User: The target is pyruvate kinase from Bacillota, possibly a single domain of it.

Target sequence: MKKGIIDRFEGDIAVVEFEDKTHEDIPNEKLPPGVQEGDVLIIEKDSIKLDKKETKRLRDEIESLMDELFK

Starting nanobody, numbered sequentially along the chain: QVQLQESGGGLVQPGGSLRLSCAASGFTISEYWMSWVRQAPEKGLEWVSTINDGGGTTYYKDSVKGRFTVSRDNAKNTLYLQMNSLKPEDAAQYYCARLDNLLLFQLKGVTALRGQGTQVTVSS

Modelled complex:
């Protein structure tokens, strides 16, 4: 089980950041329908799933960081 | 020389609109997350909005959500802030900022490079 975060879309691929800070291209067709940039993915050998709870946690963390960075 | 130049500020009435621009030179904004921050007289800096490098993800301080829209035109190397339904509390010097060292799995060591700012005044 591996976590990734969609950094951006380029044509028919998504550029995904992984925990080791590397980036890999994943074809959009392998992703769950309706995924967006910033979504957190759970990647297993037979499936890729959207982690909605972790996606919200990450968004909240980034907002908190912005408030602290510019205080 | 890495530079950020804000423009588009001015005087508007409450309820009015302004569009701020931030022209970048010396670097390519498509590689960076960008933010808007503001400073009212005799107050500290306040984060307003952030947009990711691709433009697909945006973040807003609650007080501006629904009224302000951040966007970017990577081909023009320019960041924008559309401000609608302006209130007196929005009056401030507005700065754009480039965020450095932002990795989504490691939100440590993020730093910001800020421009000179553009003044927004909201009064009757």
């Amino acid at each position: 089980m591996k976590k990734g975060i969609i950094d951006r879309f380029e044509g028919d691929i998504a550029v995904v950041e992984f925990e080791d800070k590397t980036h890999e291209d994943i074809p959009n067709e392998k992703l769950p329908p309706g995924v967006q940039e910033g979504d957190v993915l759970i990647i297993e050998k037979d499936s890729i799933k959207l982690d909605k709870k972790e996606t919200k946690r990450l968004r909240d963390e980034i907002e908190s960081l912005m408030d602290e960075l510019f205080k | 020389q890495v530079q950020l130049q804000e423009s588009g500020g001015g005087l508007v009435q409450p309820g009015g609109s302004l569009r701020l621009s931030c022209a970048a030179s010396g670097f390519t904004i498509s590689e960076y997350w960008m933010s808007w921050v503001r400073q009212a007289p005799e107050k500290g800096l306040e984060w307003v909005s952030t947009i990711n490098d691709g433009g697909g993800t945006t973040y807003y301080k609650d007080s501006v959500k629904g009224r302000f829209t951040v966007s970017r035109d990577n081909a023009k190397n320019t960041l924008y802030l559309q401000m609608n339904s302006l209130k007196p509390e929005d009056a401030a010097q507005y700065y754009c900022a480039r965020l450095d060292n932002l990795l989504l799995f490691q939100l440590k060591g993020v730093t910001a490079l800020r421009g000179q700012g553009t003044q927004v005044t909201v009064s009757s």

All structures and binding outcomes here are computed predictions, untested by experiment.

The first trial is Y59K, in the binder's CDR2. What happens?

Advisor: Y59K is predicted to impair binding severely. Binder Tyr59 rests against target Arg59 and Ile62, whereas the lysine variant cannot be placed reliably. Losing the ring and putting a positive charge beside an arginine may both contribute.

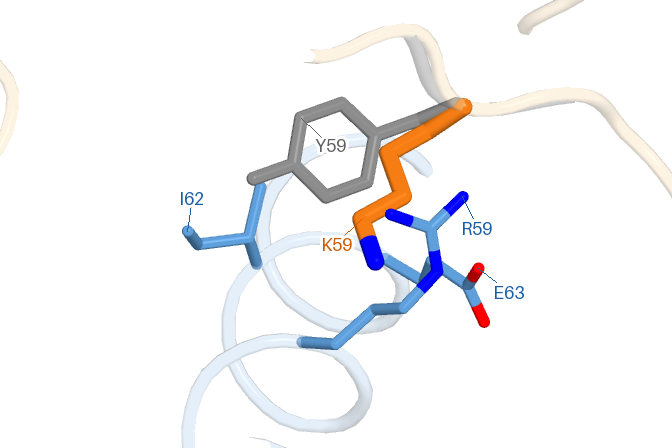
Y59K laid onto the earlier pose, with the old side chain gray, the new one orange, and target Arg59, Ile62 and Glu63 blue. Throughout, dashed lines are the polar contacts of just the one model drawn; a bond that most other predictions lack is treated as absent in the text.

User: What about G55I, also in CDR2?

Advisor: It is expected to hurt. Binder Gly55 only grazes target Glu37, while isoleucine lies against both Glu37 and Phe9. The added contact does not pay off, perhaps because the loop needs glycine's backbone freedom.

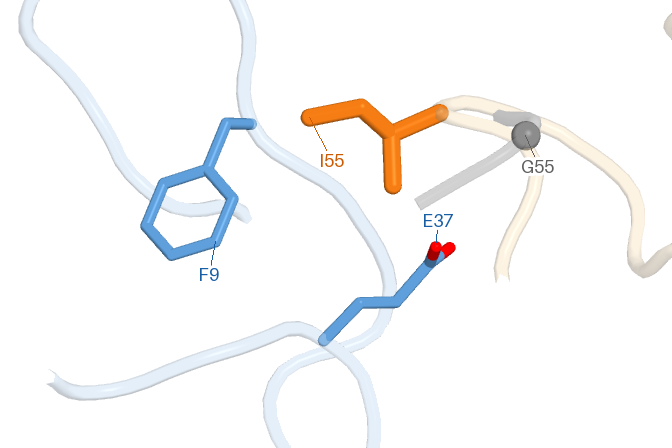
G55I beside target Phe9 and Glu37.

User: And G55E at the same position?

Advisor: This edit is also predicted to impair binding. The light contact with target Glu37 gives way to an uncertain pose. Charge repulsion is possible, but a preference for glycine would explain both substitutions.

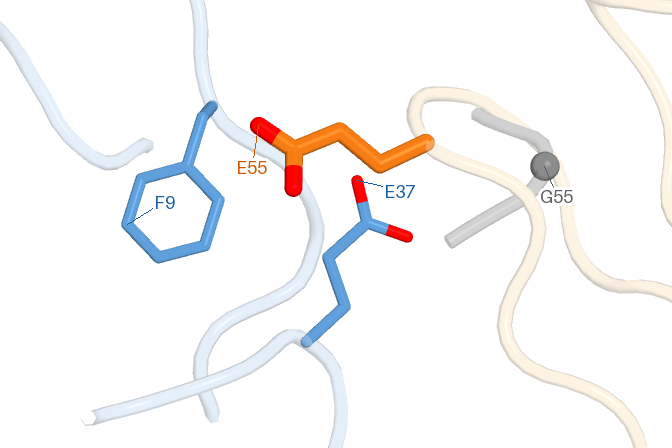
G55E beside target Phe9 and Glu37.

User: How does Y59H fare with F105I in CDR3?

Advisor: The pair is expected to hurt badly. Binder Tyr59 meets target Arg59 and Ile62, and binder Phe105 covers target Lys3 to Ile5 and Glu17 to Glu19. With both side chains smaller, no dependable pose emerges, and either edit could be responsible.

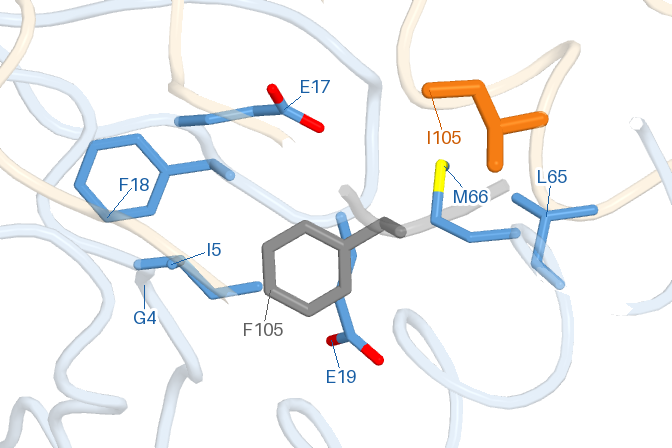
F105I laid onto the earlier pose, near target Gly4, Ile5 and Glu17 to Glu19.

User: What do L99M and Q106H do in CDR3?

Advisor: They are predicted to impair binding greatly. Binder Leu99 sits against the target's nonpolar Met66 and Phe70, while binder Gln106 just brushes target Lys21. The variant has no reliable placement. Disturbed packing at position 99 is plausible, but the trial does not isolate it.

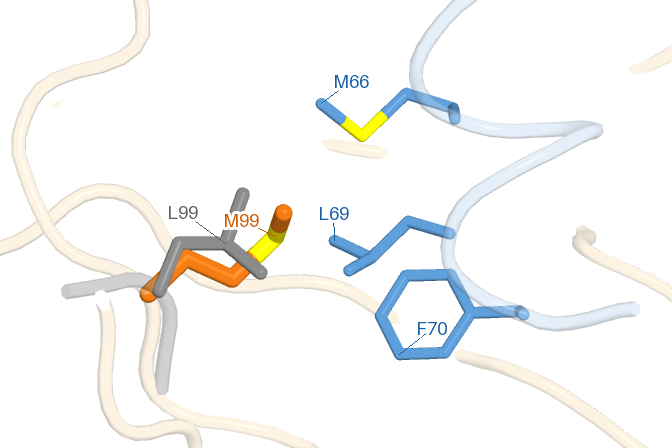
L99M laid onto the earlier pose, near target Met66, Leu69 and Phe70.

User: What about L104F with F105W?

Advisor: This pair is expected to help, and it makes a new incumbent, the design that subsequent edits build on. Binder Phe104 keeps leucine's contacts with target Ile5 and Glu17 and adds a hydrogen bond from its own backbone to Glu17. Binder Trp105 covers the same strands as phenylalanine, reaches target Val40 and hydrogen-bonds to the Glu17 backbone. Larger aromatics seem to suit this surface, though the credit cannot be divided.

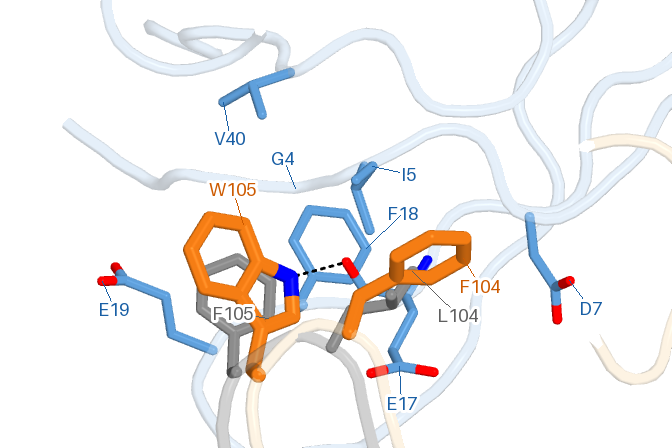
L104F and F105W with target Ile5, Glu17, Phe18 and Val40.

User: How about G56A in CDR2 with L107G in CDR3?

Advisor: Together they are expected to hurt a great deal. In the incumbent, Gly56 skims target Glu37, and Leu107 leans on the target helix at Glu61, Ile62 and Leu65. The variant's pose is unresolved. Removing leucine probably costs hydrophobic packing, although alanine could also strain CDR2.

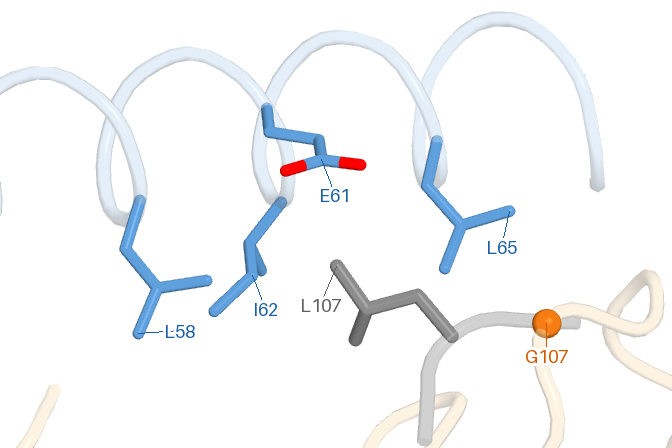
L107G laid onto the earlier pose, near target Leu58, Glu61, Ile62 and Leu65.

User: And W105D with L107V?

Advisor: These edits are predicted to impair binding sharply, leaving no trustworthy pose. Aspartate replaces the broad ring of binder Trp105 with a negative charge near target Glu17 and Glu19, while valine has less reach toward the helix than binder Leu107. Either could account for the loss.

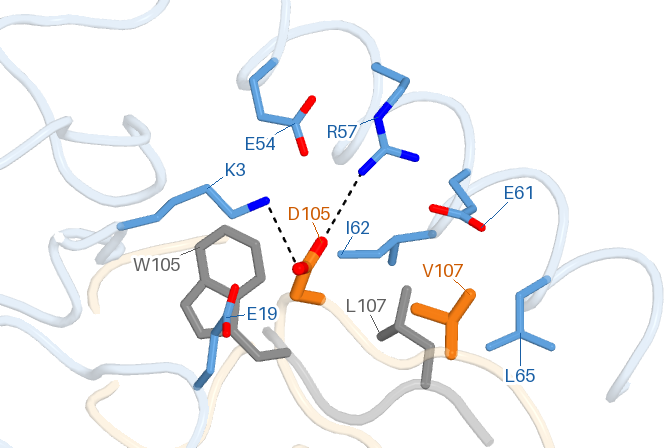
W105D and L107V with target Lys3, Glu19, Glu61, Ile62 and Leu65.

User: What does L102V do in CDR3?

Advisor: Predicted binding is about the same, so the incumbent stays. Binder Leu102 hardly reaches target Leu65 and Met66, and valine makes no consistent contact. Elsewhere, binder Trp47 gains target Asp67 and binder Phe104 gains target Ile62, while binder Asp62 approaches the like-charged target Glu63.

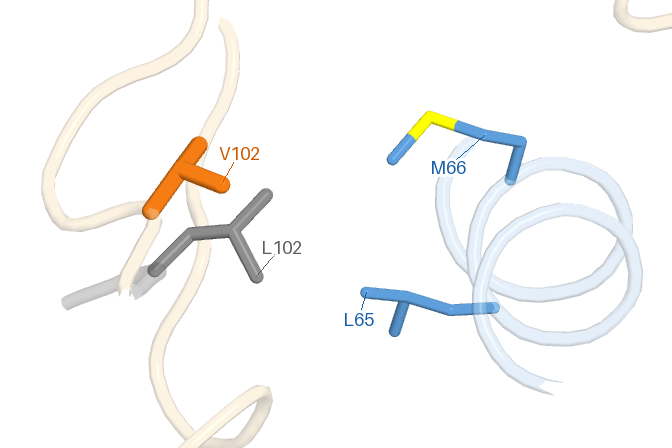
L102V near target Leu65 and Met66.

User: What about S35R in CDR1 with Q106M?

Advisor: The combination is expected to hurt severely. Binder Ser35 touches target Phe70, and binder Gln106 is at the fringe of target Lys21. The variant cannot be positioned with confidence. A bulky, charged arginine may fit poorly against Phe70, but its effect is not separated from methionine's.

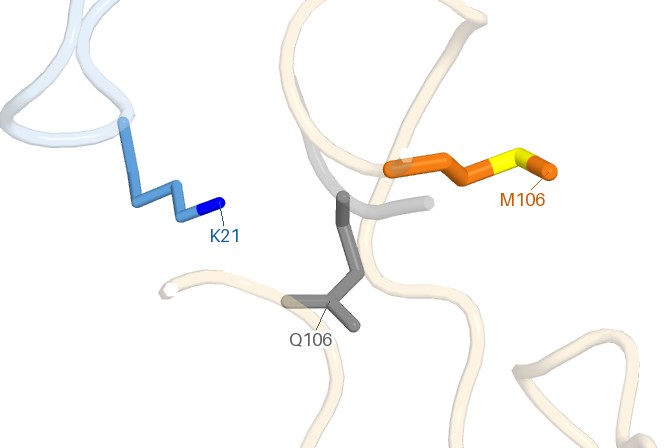
Q106M beside target Lys21.

User: How does Y59L compare with the incumbent?

Advisor: It is predicted to impair binding, although leucine still contacts target Arg59 and Ile62. Binder Asn52 switches its hydrogen bond from target Asp7 to Glu37, which also gains bonds from binder Gly56 and Thr57. Binder Leu103 and Trp105 lose target Lys21 and Lys3, respectively. Tyrosine's ring may therefore help seat the wider interface.

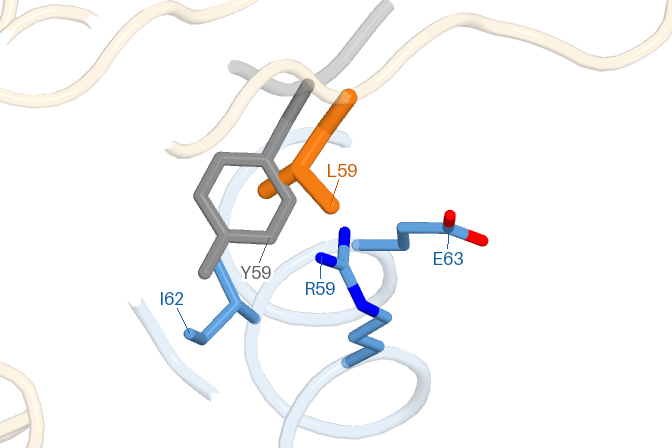
Y59L with target Arg59, Ile62 and Glu63.

User: And T57Y in CDR2?

Advisor: T57Y is expected to hurt. Binder Thr57 hydrogen-bonds to the backbone of target Gly38, and tyrosine trades that bond for packing against target Glu37, Gly38 and Arg59. Binder Asp62 also comes near target Glu63. The ring may be too bulky here.

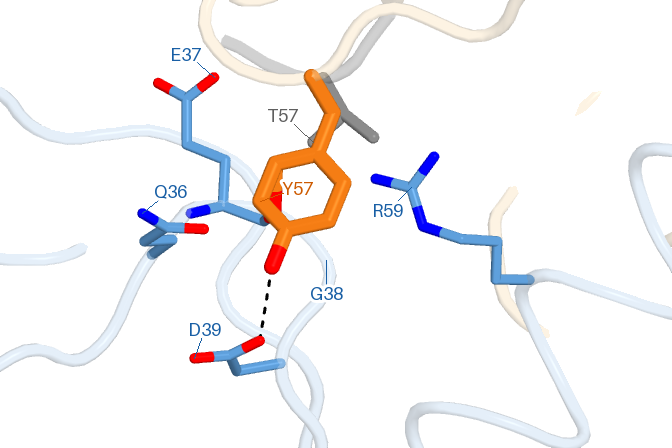
T57Y with target Glu37, Gly38 and Arg59.

User: What happens with S35F in CDR1 and D53E in CDR2?

Advisor: The pair is predicted to impair binding severely. Binder Ser35 adjoins target Phe70, and binder Asp53 lies near the similarly negative target Asp7. After the edits, the pose is uncertain. Phenylalanine may crowd Phe70, or the longer glutamate may worsen the repulsion.

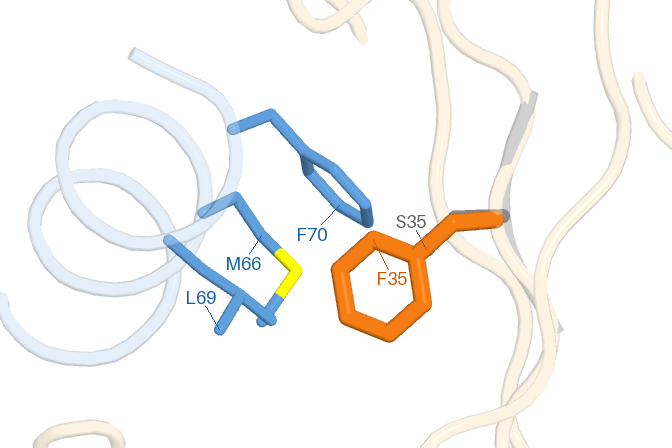
S35F laid onto the earlier pose, near target Met66, Leu69 and Phe70.

User: And T57V?

Advisor: T57V is predicted to improve binding greatly, and it joins the incumbent. Like tyrosine, valine gives up the hydrogen bond, settling against target Glu37 and Gly38, while binder Trp105 gains contact with target Leu58. Valine is nearly threonine's shape without the hydroxyl, which suggests that this spot prefers a compact, nonpolar group.

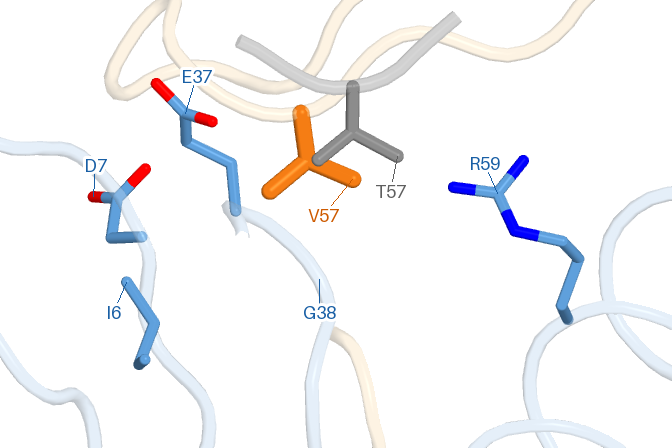
T57V with target Asp7, Glu37 and Gly38.

User: How does L103S fare in CDR3?

Advisor: It is expected to help and becomes part of the incumbent. Serine keeps leucine's contact with target Lys21. Binder Trp105 gains hydrogen bonds to target Glu17 and the Phe18 backbone, while losing target Val40 and Leu58. The smaller residue may let the loop settle differently, so the benefit could be indirect.

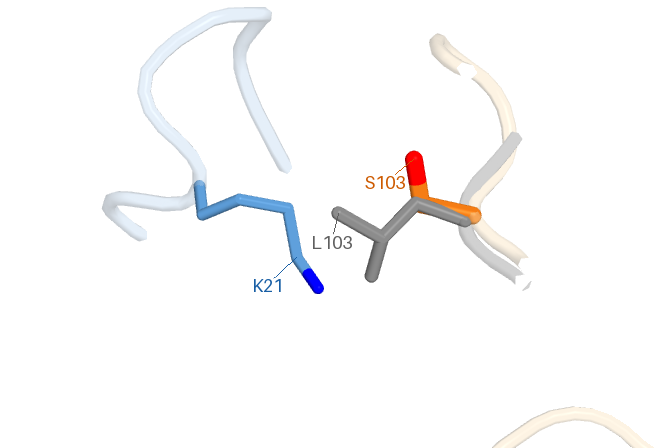
L103S beside target Lys21.

User: What about L102I?

Advisor: It is expected to make little difference, and the incumbent stays. Isoleucine, like leucine, only grazes target Leu65 and Met66, which suggests a peripheral position. Binder Trp47 picks up target Asp67 without evident benefit.

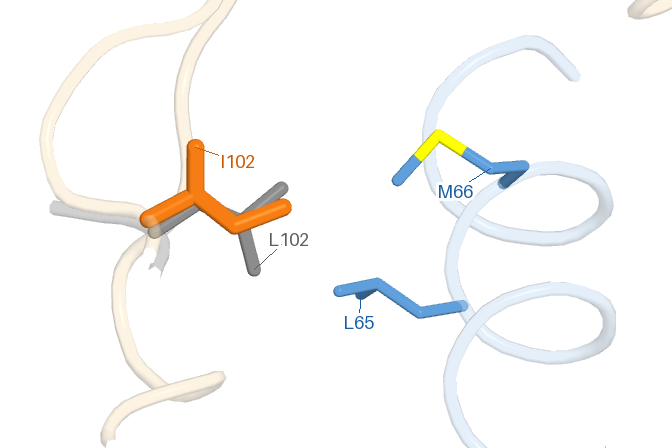
L102I near target Leu65 and Met66.

User: And G54S in CDR2 with V110L in CDR3?

Advisor: Predicted binding is essentially unchanged, so neither edit is kept. Binder Gly54 brushes target Asp7 and Arg8, whereas serine hydrogen-bonds to Asp7. Binder Val110 meets target Leu65, leucine meets target Leu69 instead, and binder Trp47 again gains target Asp67. The edits may each be neutral or may offset one another.

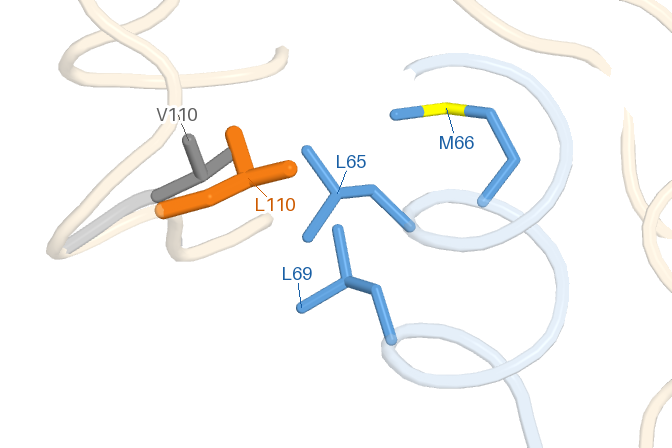
V110L with target Leu65, Met66 and Leu69.

User: Which design is best overall?

Advisor: The incumbent carrying T57V, L103S, L104F and F105W is predicted to bind far better than the start, with a confidently modelled interface.

Final sequence: QVQLQESGGGLVQPGGSLRLSCAASGFTISEYWMSWVRQAPEKGLEWVSTINDGGGVTYYKDSVKGRFTVSRDNAKNTLYLQMNSLKPEDAAQYYCARLDNLSFWQLKGVTALRGQGTQVTVSS

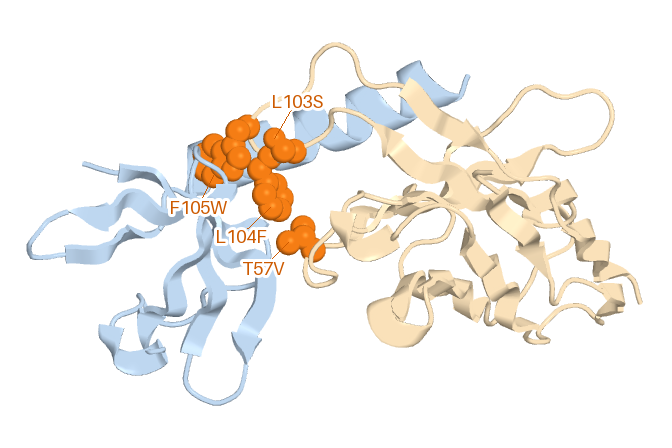
The whole final complex, with the target pale blue, the binder pale orange, and the side chains changed by T57V, L103S, L104F and F105W as orange spheres.

User: What does this target want from a binder?

Advisor: The predictions favor large aromatics at binder positions 104 and 105, over the target strands around Ile5 and Glu17, with a small serine at binder position 103. In CDR2 they favor compact, nonpolar Val57 against target Glu37 and Gly38, flexible Gly55, and Tyr59 against target Arg59 and Ile62.

Along the target helix, binder Leu107 covers target Ile62 and Leu65, binder Trp47 and Leu99 cover target Met66 and Phe70, and binder Lys61 forms a salt bridge with target Asp67. No trial isolates these contributions.

The predictions disfavor lysine or leucine at binder position 59, isoleucine or glutamate at 55, and tyrosine at 57. Enlarging binder Ser35 or shrinking binder Trp105 or Leu107 also looks risky, though that evidence comes only from paired edits.